Redesigning a minibinder against a ribonuclease P protein

The target is the ribonuclease P protein component from Thermodesulfobacteriota.

Target sequence: MSFAVSLSFPKELKIRTNSEYEEIFGKSKRLSTDHFNILFAPNSLGYPRVGLVVGKKAVPGAVERNRVKRVLREVFRLNKSLFGSMDVVFVAKKGSEKLDYSLARKEIEEIVRSKLS

Starting binder, a 93-residue minibinder: DEEAERRFRIAKELLKQAREMLKFVREQGAPKELIKQAKHVTNALDAAVFIPEENGPVEADGGFPWKEYFYIVVDRFEKLAEDFDKFVEELEQ

Predicted structure:
């Protein structure tokens, strides 16, 4: 993998290890929206990190799964201030492939603001 | 796959037990660290159950293979069970 591909979505913004996922899930409660489960845990990094879970049972088509991942990455990337110093895991539900960026952002922002305000 | 199905059945059983342990330690006013440990294990097992229920076998973007996650959580559960048993023994003395 080239160095340039590594920097297109900085590695430090990704949740990377199974131990990190275990710590995050252990510390968090699950927030649920119509199309996503969202898990948060505070981190000490001063910036947010993200994990994405988009499986075949929730979104059967591979093209649609890649699009859901792309939409969620954009919501995270363009709204980092919403997430603060938190590790965030988005887990897709059935129907999430129907959302564009604007609808996904609205749904996610509403639940996140209700828990952080 | 039979092994994945077995692991999933185990995760569901362990989640049930973790919930029972958490309820018990809260009701008995256990040390804060034991309650925190039980809550942590319960939450981690909840993810081990709901994610494959909703998503099936998952490749997490960024390297979340469910099988490896499962074994990490099982190890945490075993440690919780040891500490829980010690707490129960102390109550019975």
């Amino acid at each position: 993998m080239s160095f340039a591909v590594s920097l297109s979505f900085p590695k430090e913004l990704k949740i990377r290890t199974n131990s990190e996922y275990e710590e995050i899930f252990g510390k968090s409660k699950r927030l649920s929206t119509d199309h996503f489960n969202i898990l948060f845990a505070p981190n000490s990094l001063g910036y947010p990190r993200v994990g994405l879970v988009v499986g075949k049972k929730a979104v059967p088509g591979a093209v649609e799964r890649n699009r859901v991942k792309r939409v969620l990455r954009e919501v995270f990337r363009l709204n980092k201030s919403l997430f603060g110093s938190m590790d965030v895991v988005f887990v897709a539900k059935k129907g999430s492939e129907k959302l564009d960026y604007s609808l996904a952002r609205k749904e996610i922002e509403e639940i996140v603001r209700s828990k952080l305000s | 796959d039979e092994e994945a199905e077995r692991r999933f059945r185990i995760a569901k059983e362990l989640l049930k037990q973790a919930r029972e342990m958490l309820k018990f330690v809260r009701e008995q006013g256990a040390p804060k660290e034991l309650i925190k440990q039980a809550k942590h294990v319960t939450n981690a097992l909840d993810a081990a159950v709901f994610i494959p229920e909703e998503n099936g076998p998952v490749e997490a973007d960024g390297g979340f293979p469910w099988k490896e996650y499962f074994y990490i959580v099982v190890d945490r559960f075993e440690k919780l069970a040891e500490d829980f048993d010690k707490f129960v023994e102390e109550l019975e003395q």

Every structure and binding outcome here is computed, and none has been measured.

Is His40Ile predicted to raise, lower or preserve affinity relative to its parent, the starting binder?

Result: Predicted affinity falls sharply. His40, on the binder's second helix, hydrogen-bonds to target Glu22 and rests against Glu23 and Gly26. Isoleucine cannot form that bond and keeps only Gly26. Binder Arg76 also loses its salt bridge to Glu23, suggesting this acidic patch needs polar partners.

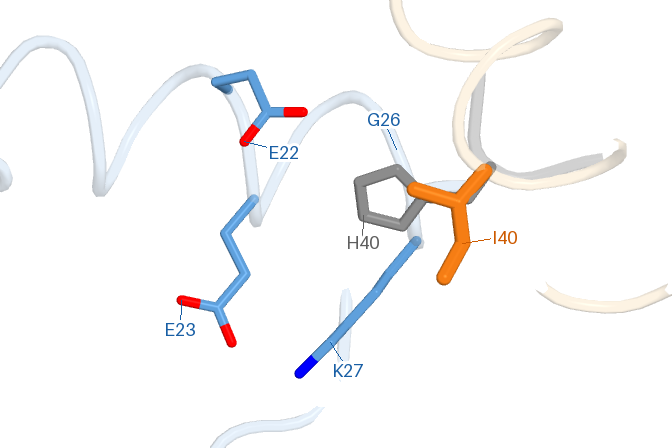
His40Ile near target Glu22, Glu23 and Gly26, with the old side chain gray, the new one orange and target residues blue. In every panel, a dashed line is a polar contact in that particular model; a bond that most other predictions lack is treated as absent in the text.

What happens to modelled binding with Gly56Glu?

Result: It is greatly impaired. This binder loop position goes from grazing target Lys57 to lying against it, with a backbone hydrogen bond to Lys56. Added contacts don't explain the loss; the loop may need glycine's flexibility.

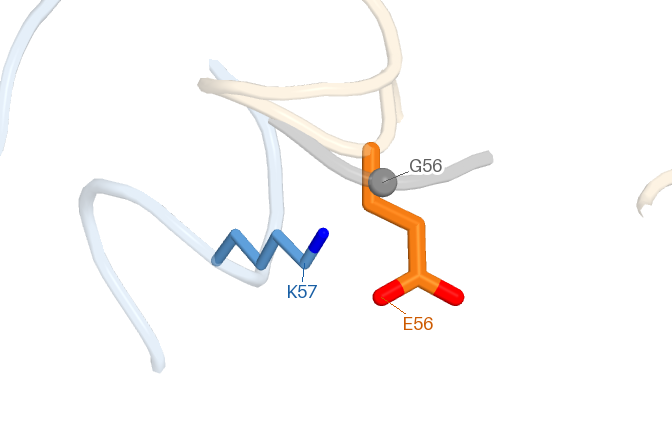
Gly56Glu beside target Lys57.

Does Gly63Glu retain less predicted affinity than the parent?

Result: No, about the same. This loop glycine has no lasting target contact, and glutamate merely brushes target Arg16.

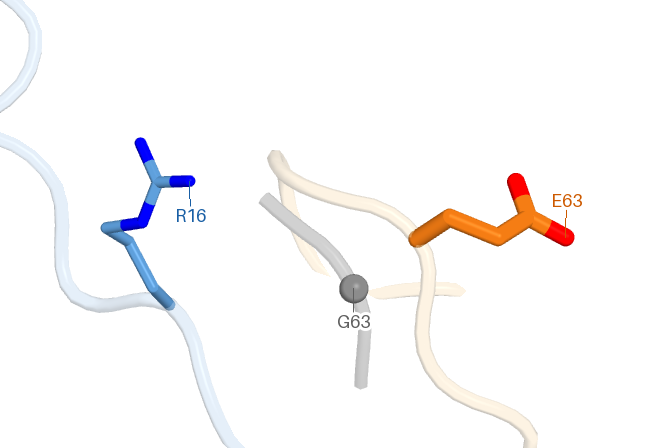
Gly63Glu beside target Arg16.

Do Phe50Met and Gly63Asp together make the binder less effective in the model?

Result: Yes, less effective. Methionine keeps the second-helix phenylalanine's contacts with target Arg30, Asn37, Leu39 and Val91, while Asp63 skims Tyr21 and Leu52. Binder Asp61 gains a salt bridge to target Lys69, but binder Glu54 loses its bond to Asn37 and Arg76 its bridge to Glu23. This variant alone cannot assign blame.

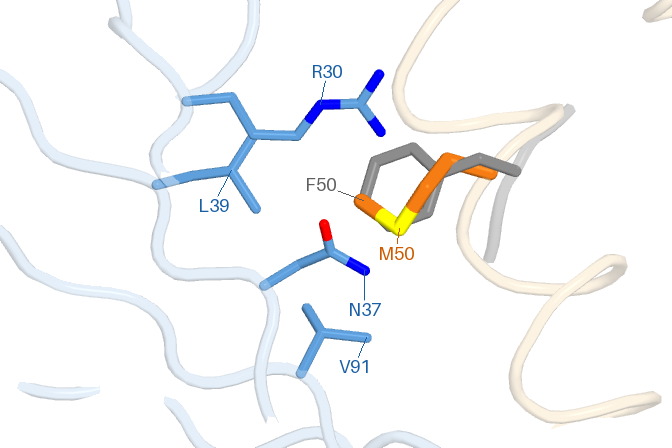
Phe50Met among target Arg30, Asn37, Leu39 and Val91.

Is Ile51Phe predicted to enhance affinity, reduce it or be neutral?

Result: A large predicted reduction. Ile51, on the second helix, sits against target Phe25 and Val91. The variant cannot be placed reliably, perhaps because the ring is too bulky for that space.

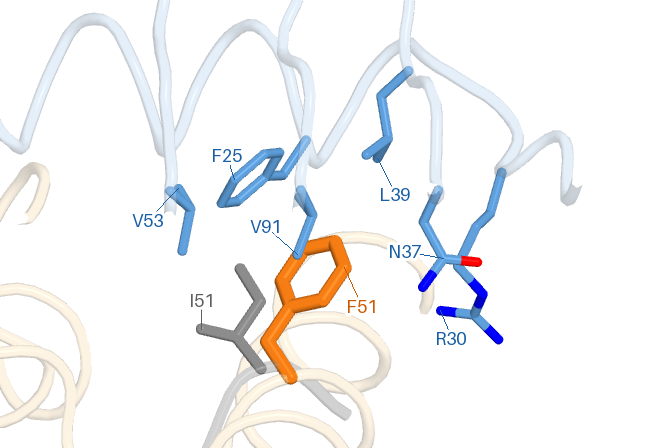
Ile51Phe near target Phe25, Val53 and Val91.

How does modelled binding respond to Phe50Tyr with Gly56Ala?

Result: It is badly impaired, and no dependable binding arrangement emerges. A hydroxyl might be unwelcome near target Leu39 and Val91, or the loop beside Lys57 might again miss its glycine.

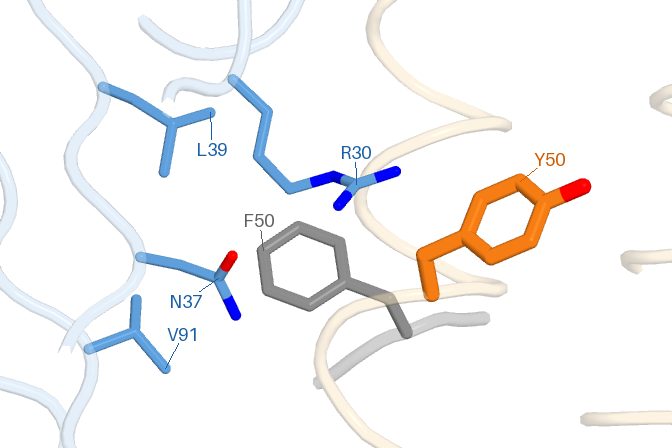
Phe50Tyr among target Arg30, Asn37, Leu39 and Val91.

Does Ile51Asp with Glu53Gln hold less predicted affinity than the parent?

Result: Yes, far less, with no trustworthy placement. Binder Glu53 bonds to target Lys57 through its backbone, which glutamine could also do. A charge against hydrophobic Phe25 and Val91 is the likelier problem, though it isn't tested alone.

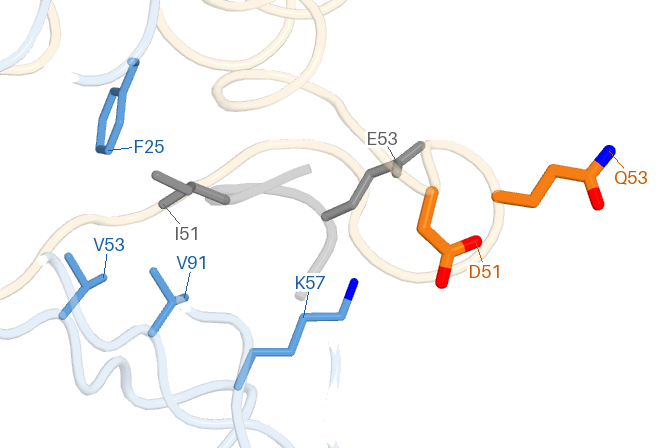
Ile51Asp and Glu53Gln laid onto the parent's pose, near target Phe25, Lys57 and Val91.

Does Arg76Lys make the binder less effective in the model?

Result: No, about equally effective. On the third helix, lysine keeps arginine's salt bridges to target Glu22 and Glu23, so either positive side chain seems to serve.

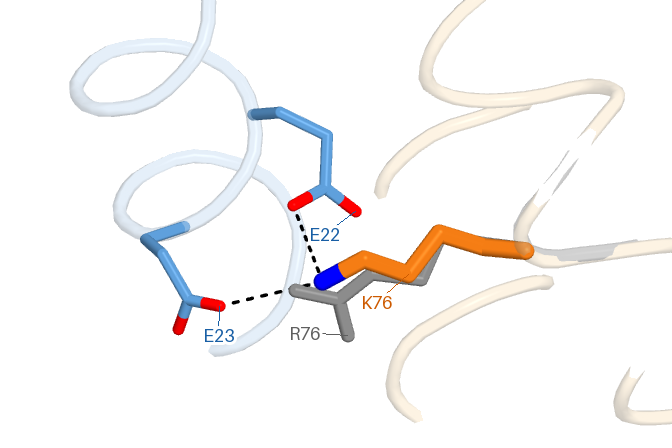
Arg76Lys beside target Glu22 and Glu23.

Do Lys39Arg and Ala44Ser together raise, lower or preserve predicted affinity?

Result: They raise it, and this variant becomes the parent. Both sit on the second helix. Arg39, like the lysine, only grazes target Gly26. Ala44 simply rests against target Glu22, whereas serine's hydroxyl adds hydrogen bonds to that side chain and to the backbone of Glu22 and Gly26. Those bonds are a plausible cause, but neither replacement is isolated.

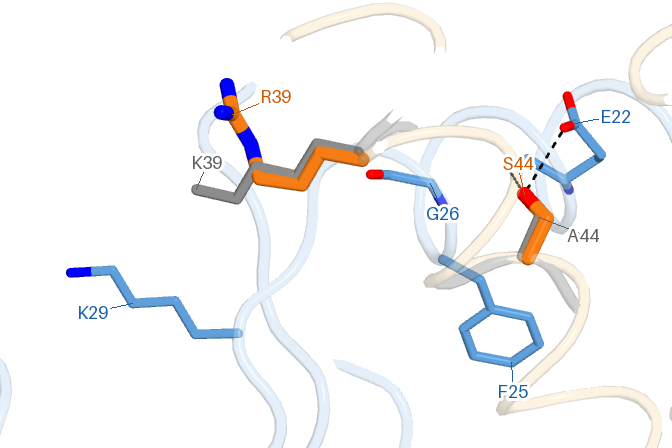
Ala44Ser and Lys39Arg near target Glu22, Phe25 and Gly26.

What is the computed binding outcome of Phe50Ile with Glu54Arg?

Result: Severely impaired, with no reliable bound structure. The binder gives up its ring at 50 and the second-helix glutamate that hydrogen-bonds to target Asn37. Arginine also brings positive charge toward target Lys57 and Lys93. Either replacement could be responsible.

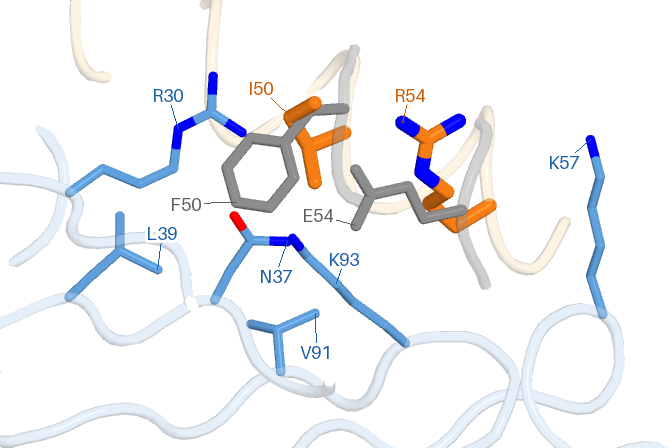
Phe50Ile and Glu54Arg laid onto the parent's pose, near target Arg30, Asn37, Lys57 and Lys93.

Does Phe50Met alone retain less predicted affinity than the parent?

Result: Yes, less. Methionine reaches target Arg30, Asn37 and Val91 but loses Leu39. Since the earlier methionine variant keeps Leu39 and also suffers, the ring's broad, rigid shape probably matters more than that contact.

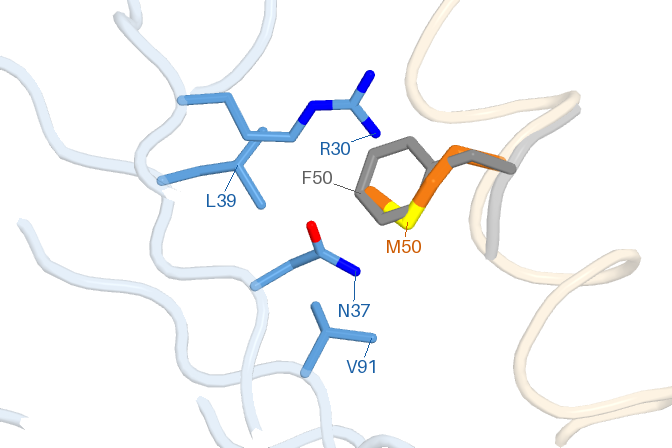
Phe50Met among target Arg30, Asn37, Leu39 and Val91.

Does Pro65Asn make the binder less effective in the model?

Result: No, more effective, and it becomes the parent. The loop proline leans on target Asn18, while asparagine hydrogen-bonds to it through the backbone, possibly helped by the amide hydrogen that proline lacks. Binder Phe64 also reaches target Val53, although Ile51 loses Val91.

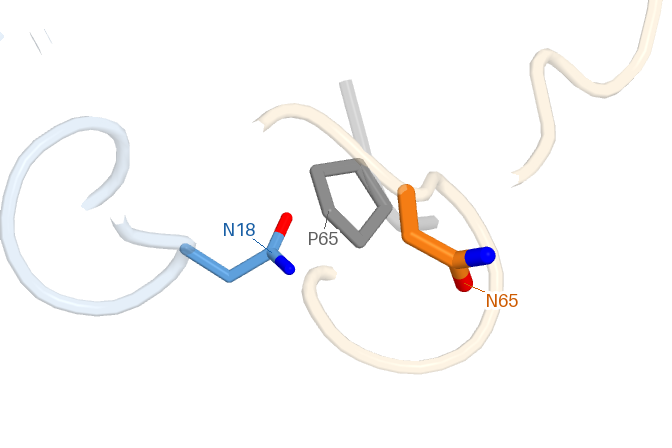
Pro65Asn beside target Asn18.

Is Phe50Ala with Asn65Asp predicted to enhance affinity, reduce it or be neutral?

Result: A steep predicted reduction. Asp65 keeps the backbone bond to target Asn18, but Ala50 only brushes Arg30, abandoning Asn37, Leu39 and Val91. Binder Phe64 loses Val53 too. The missing ring is the likelier cause.

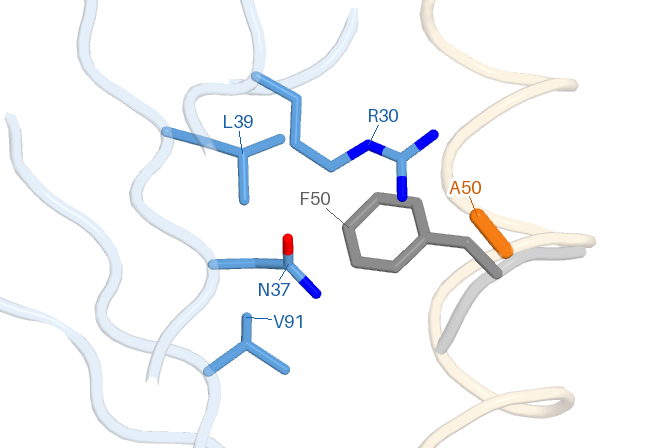
Phe50Ala among target Arg30, Asn37, Leu39 and Val91.

How does modelled binding change with Pro52Tyr and Glu68Lys?

Result: It improves, giving a new parent. Tyr52, on the second helix, only skims target Lys57, as proline does. Lys68, on the third, stays against target Asn18 without glutamate's hydrogen bond. Binder Asn55 loses a backbone bond to target Lys56, and Asp61 a salt bridge to Lys69. The contacts don't explain the gain.

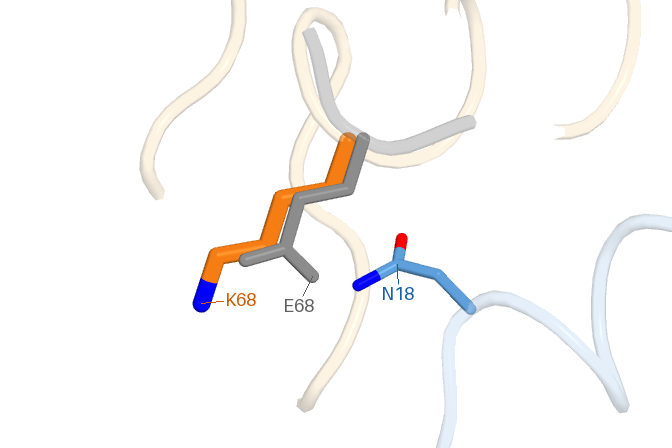
Glu68Lys beside target Asn18.

Does Asn43Glu with Tyr69Gln hold less predicted affinity than the parent?

Result: Yes, less. On the second helix, glutamate cannot donate asparagine's hydrogen bond to the backbone of target Gly26. On the third, Gln69 bonds to target Asn18 and keeps Glu22 and Phe25, but loses the ring's contact with Tyr21. Binder Ser44 also loses its bonds to the target backbone, so several losses may contribute.

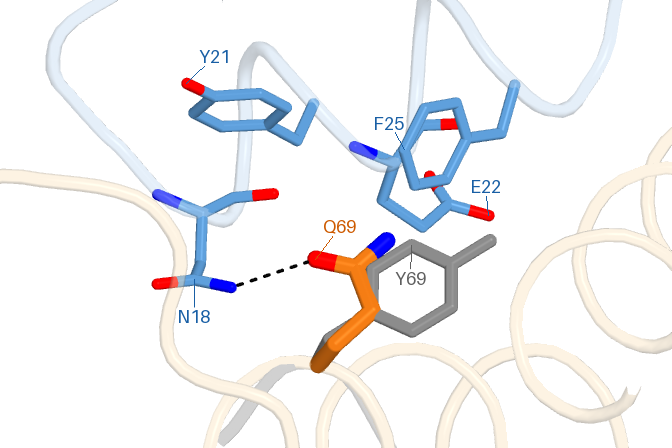
Tyr69Gln near target Asn18, Tyr21, Glu22 and Phe25.

Does Lys32Glu make the binder less effective in the model?

Result: No, about equally effective. Neither residue at this second-helix position stays in touch with the target, which probably makes the charge reversal harmless.

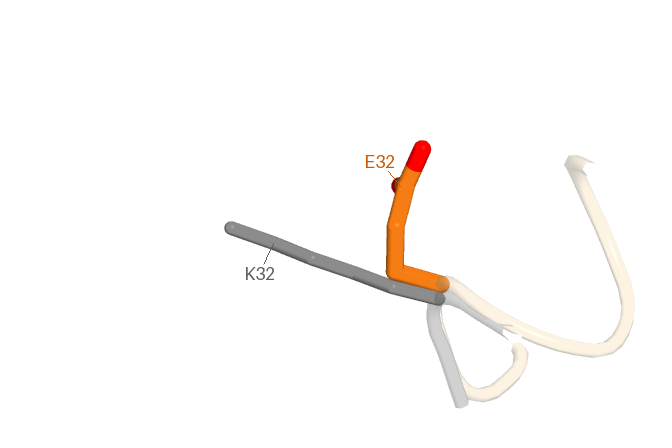
Lys32Glu, with no target residue close enough to draw.

Does Gly63Asp alone raise, lower or preserve predicted affinity?

Result: Predicted affinity is roughly preserved, so the parent stays. Aspartate keeps the backbone bond to target Asn18 that Gly63 now makes, adding a salt bridge to Lys14 and contact with Tyr21. These extras bring no clear benefit.

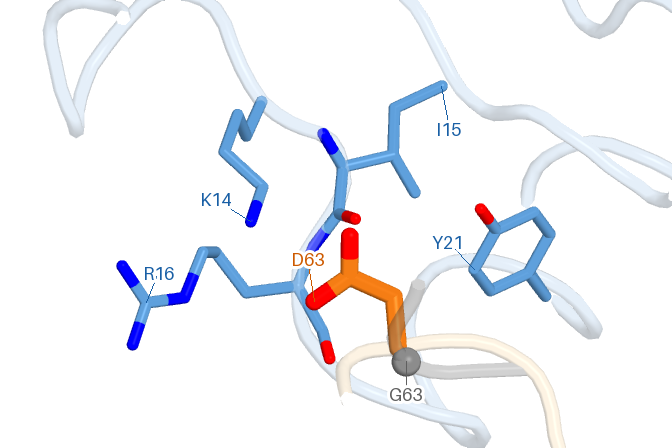
Gly63Asp near target Lys14, Arg16 and Tyr21.

What happens to computed binding with Asp46Pro and Asp61Glu?

Result: It is heavily impaired. Loop position 61 stays clear of the target before and after, but Pro46 removes the salt bridge to target Arg30 and may distort the second helix. Consistent with that, binder Ser44 loses its bonds to the target backbone. Binder Phe64 also loses Phe25.

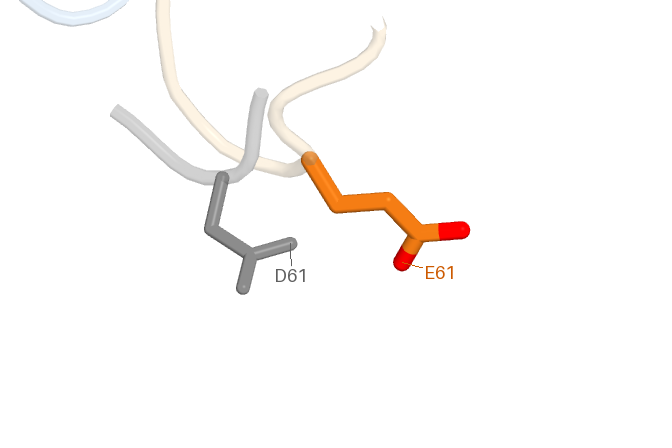
Asp61Glu, with no target residue close enough to draw.

Does Glu54Pro with Phe64Asn retain less predicted affinity than the parent?

Result: Yes, far less, and the binder shifts position. Pro54 loses glutamate's bonds to target Asn37 and Ala58. In the loop, Asn64 makes none of the ring's contacts with target Tyr21, Phe25 and Val53. New contacts elsewhere, including binder Trp66 against Tyr21, apparently cannot compensate.

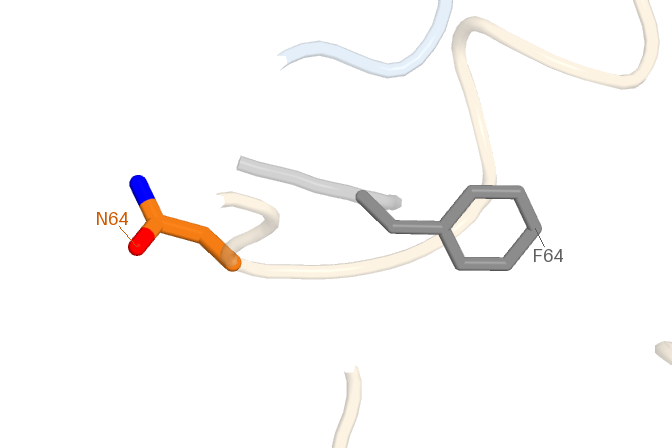
Phe64Asn, with the parent laid onto the new pose and no target residue close enough to draw.

The best design carries Lys39Arg, Ala44Ser, Pro52Tyr, Pro65Asn and Glu68Lys. It is predicted to bind far better than the starting binder, with a confidently modelled interface.

Final sequence: DEEAERRFRIAKELLKQAREMLKFVREQGAPKELIKQARHVTNSLDAAVFIYEENGPVEADGGFNWKKYFYIVVDRFEKLAEDFDKFVEELEQ

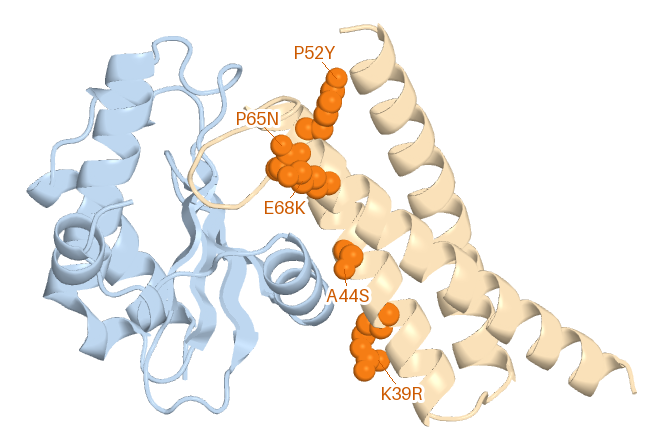
The final complex, with the target pale blue, the binder pale orange and the changed side chains as orange spheres.

The predictions favor a hydrophobic center: binder Phe50 against target Leu39 and Val91, Ile51 against Phe25 and Val91, and the rings of Phe64 and Tyr69 against Tyr21 and Phe25. Around it they favor polar partners: binder His40, Asn43 and Ser44 along target Glu22 and Gly26, a positive residue at 76 facing Glu22 and Glu23, Asp46 opposite Arg30, Glu54 at Asn37, and Asn65 offering its backbone to Asn18. Much of this support comes from paired replacements, so individual credit is uncertain.

The predictions argue against replacing Phe50, adding bulk or charge at 51, putting isoleucine at 40, giving up Gly56, or introducing proline at 46 or 54. Binder positions 32 and 63 tolerate acidic residues, but gain no clear predicted affinity from them.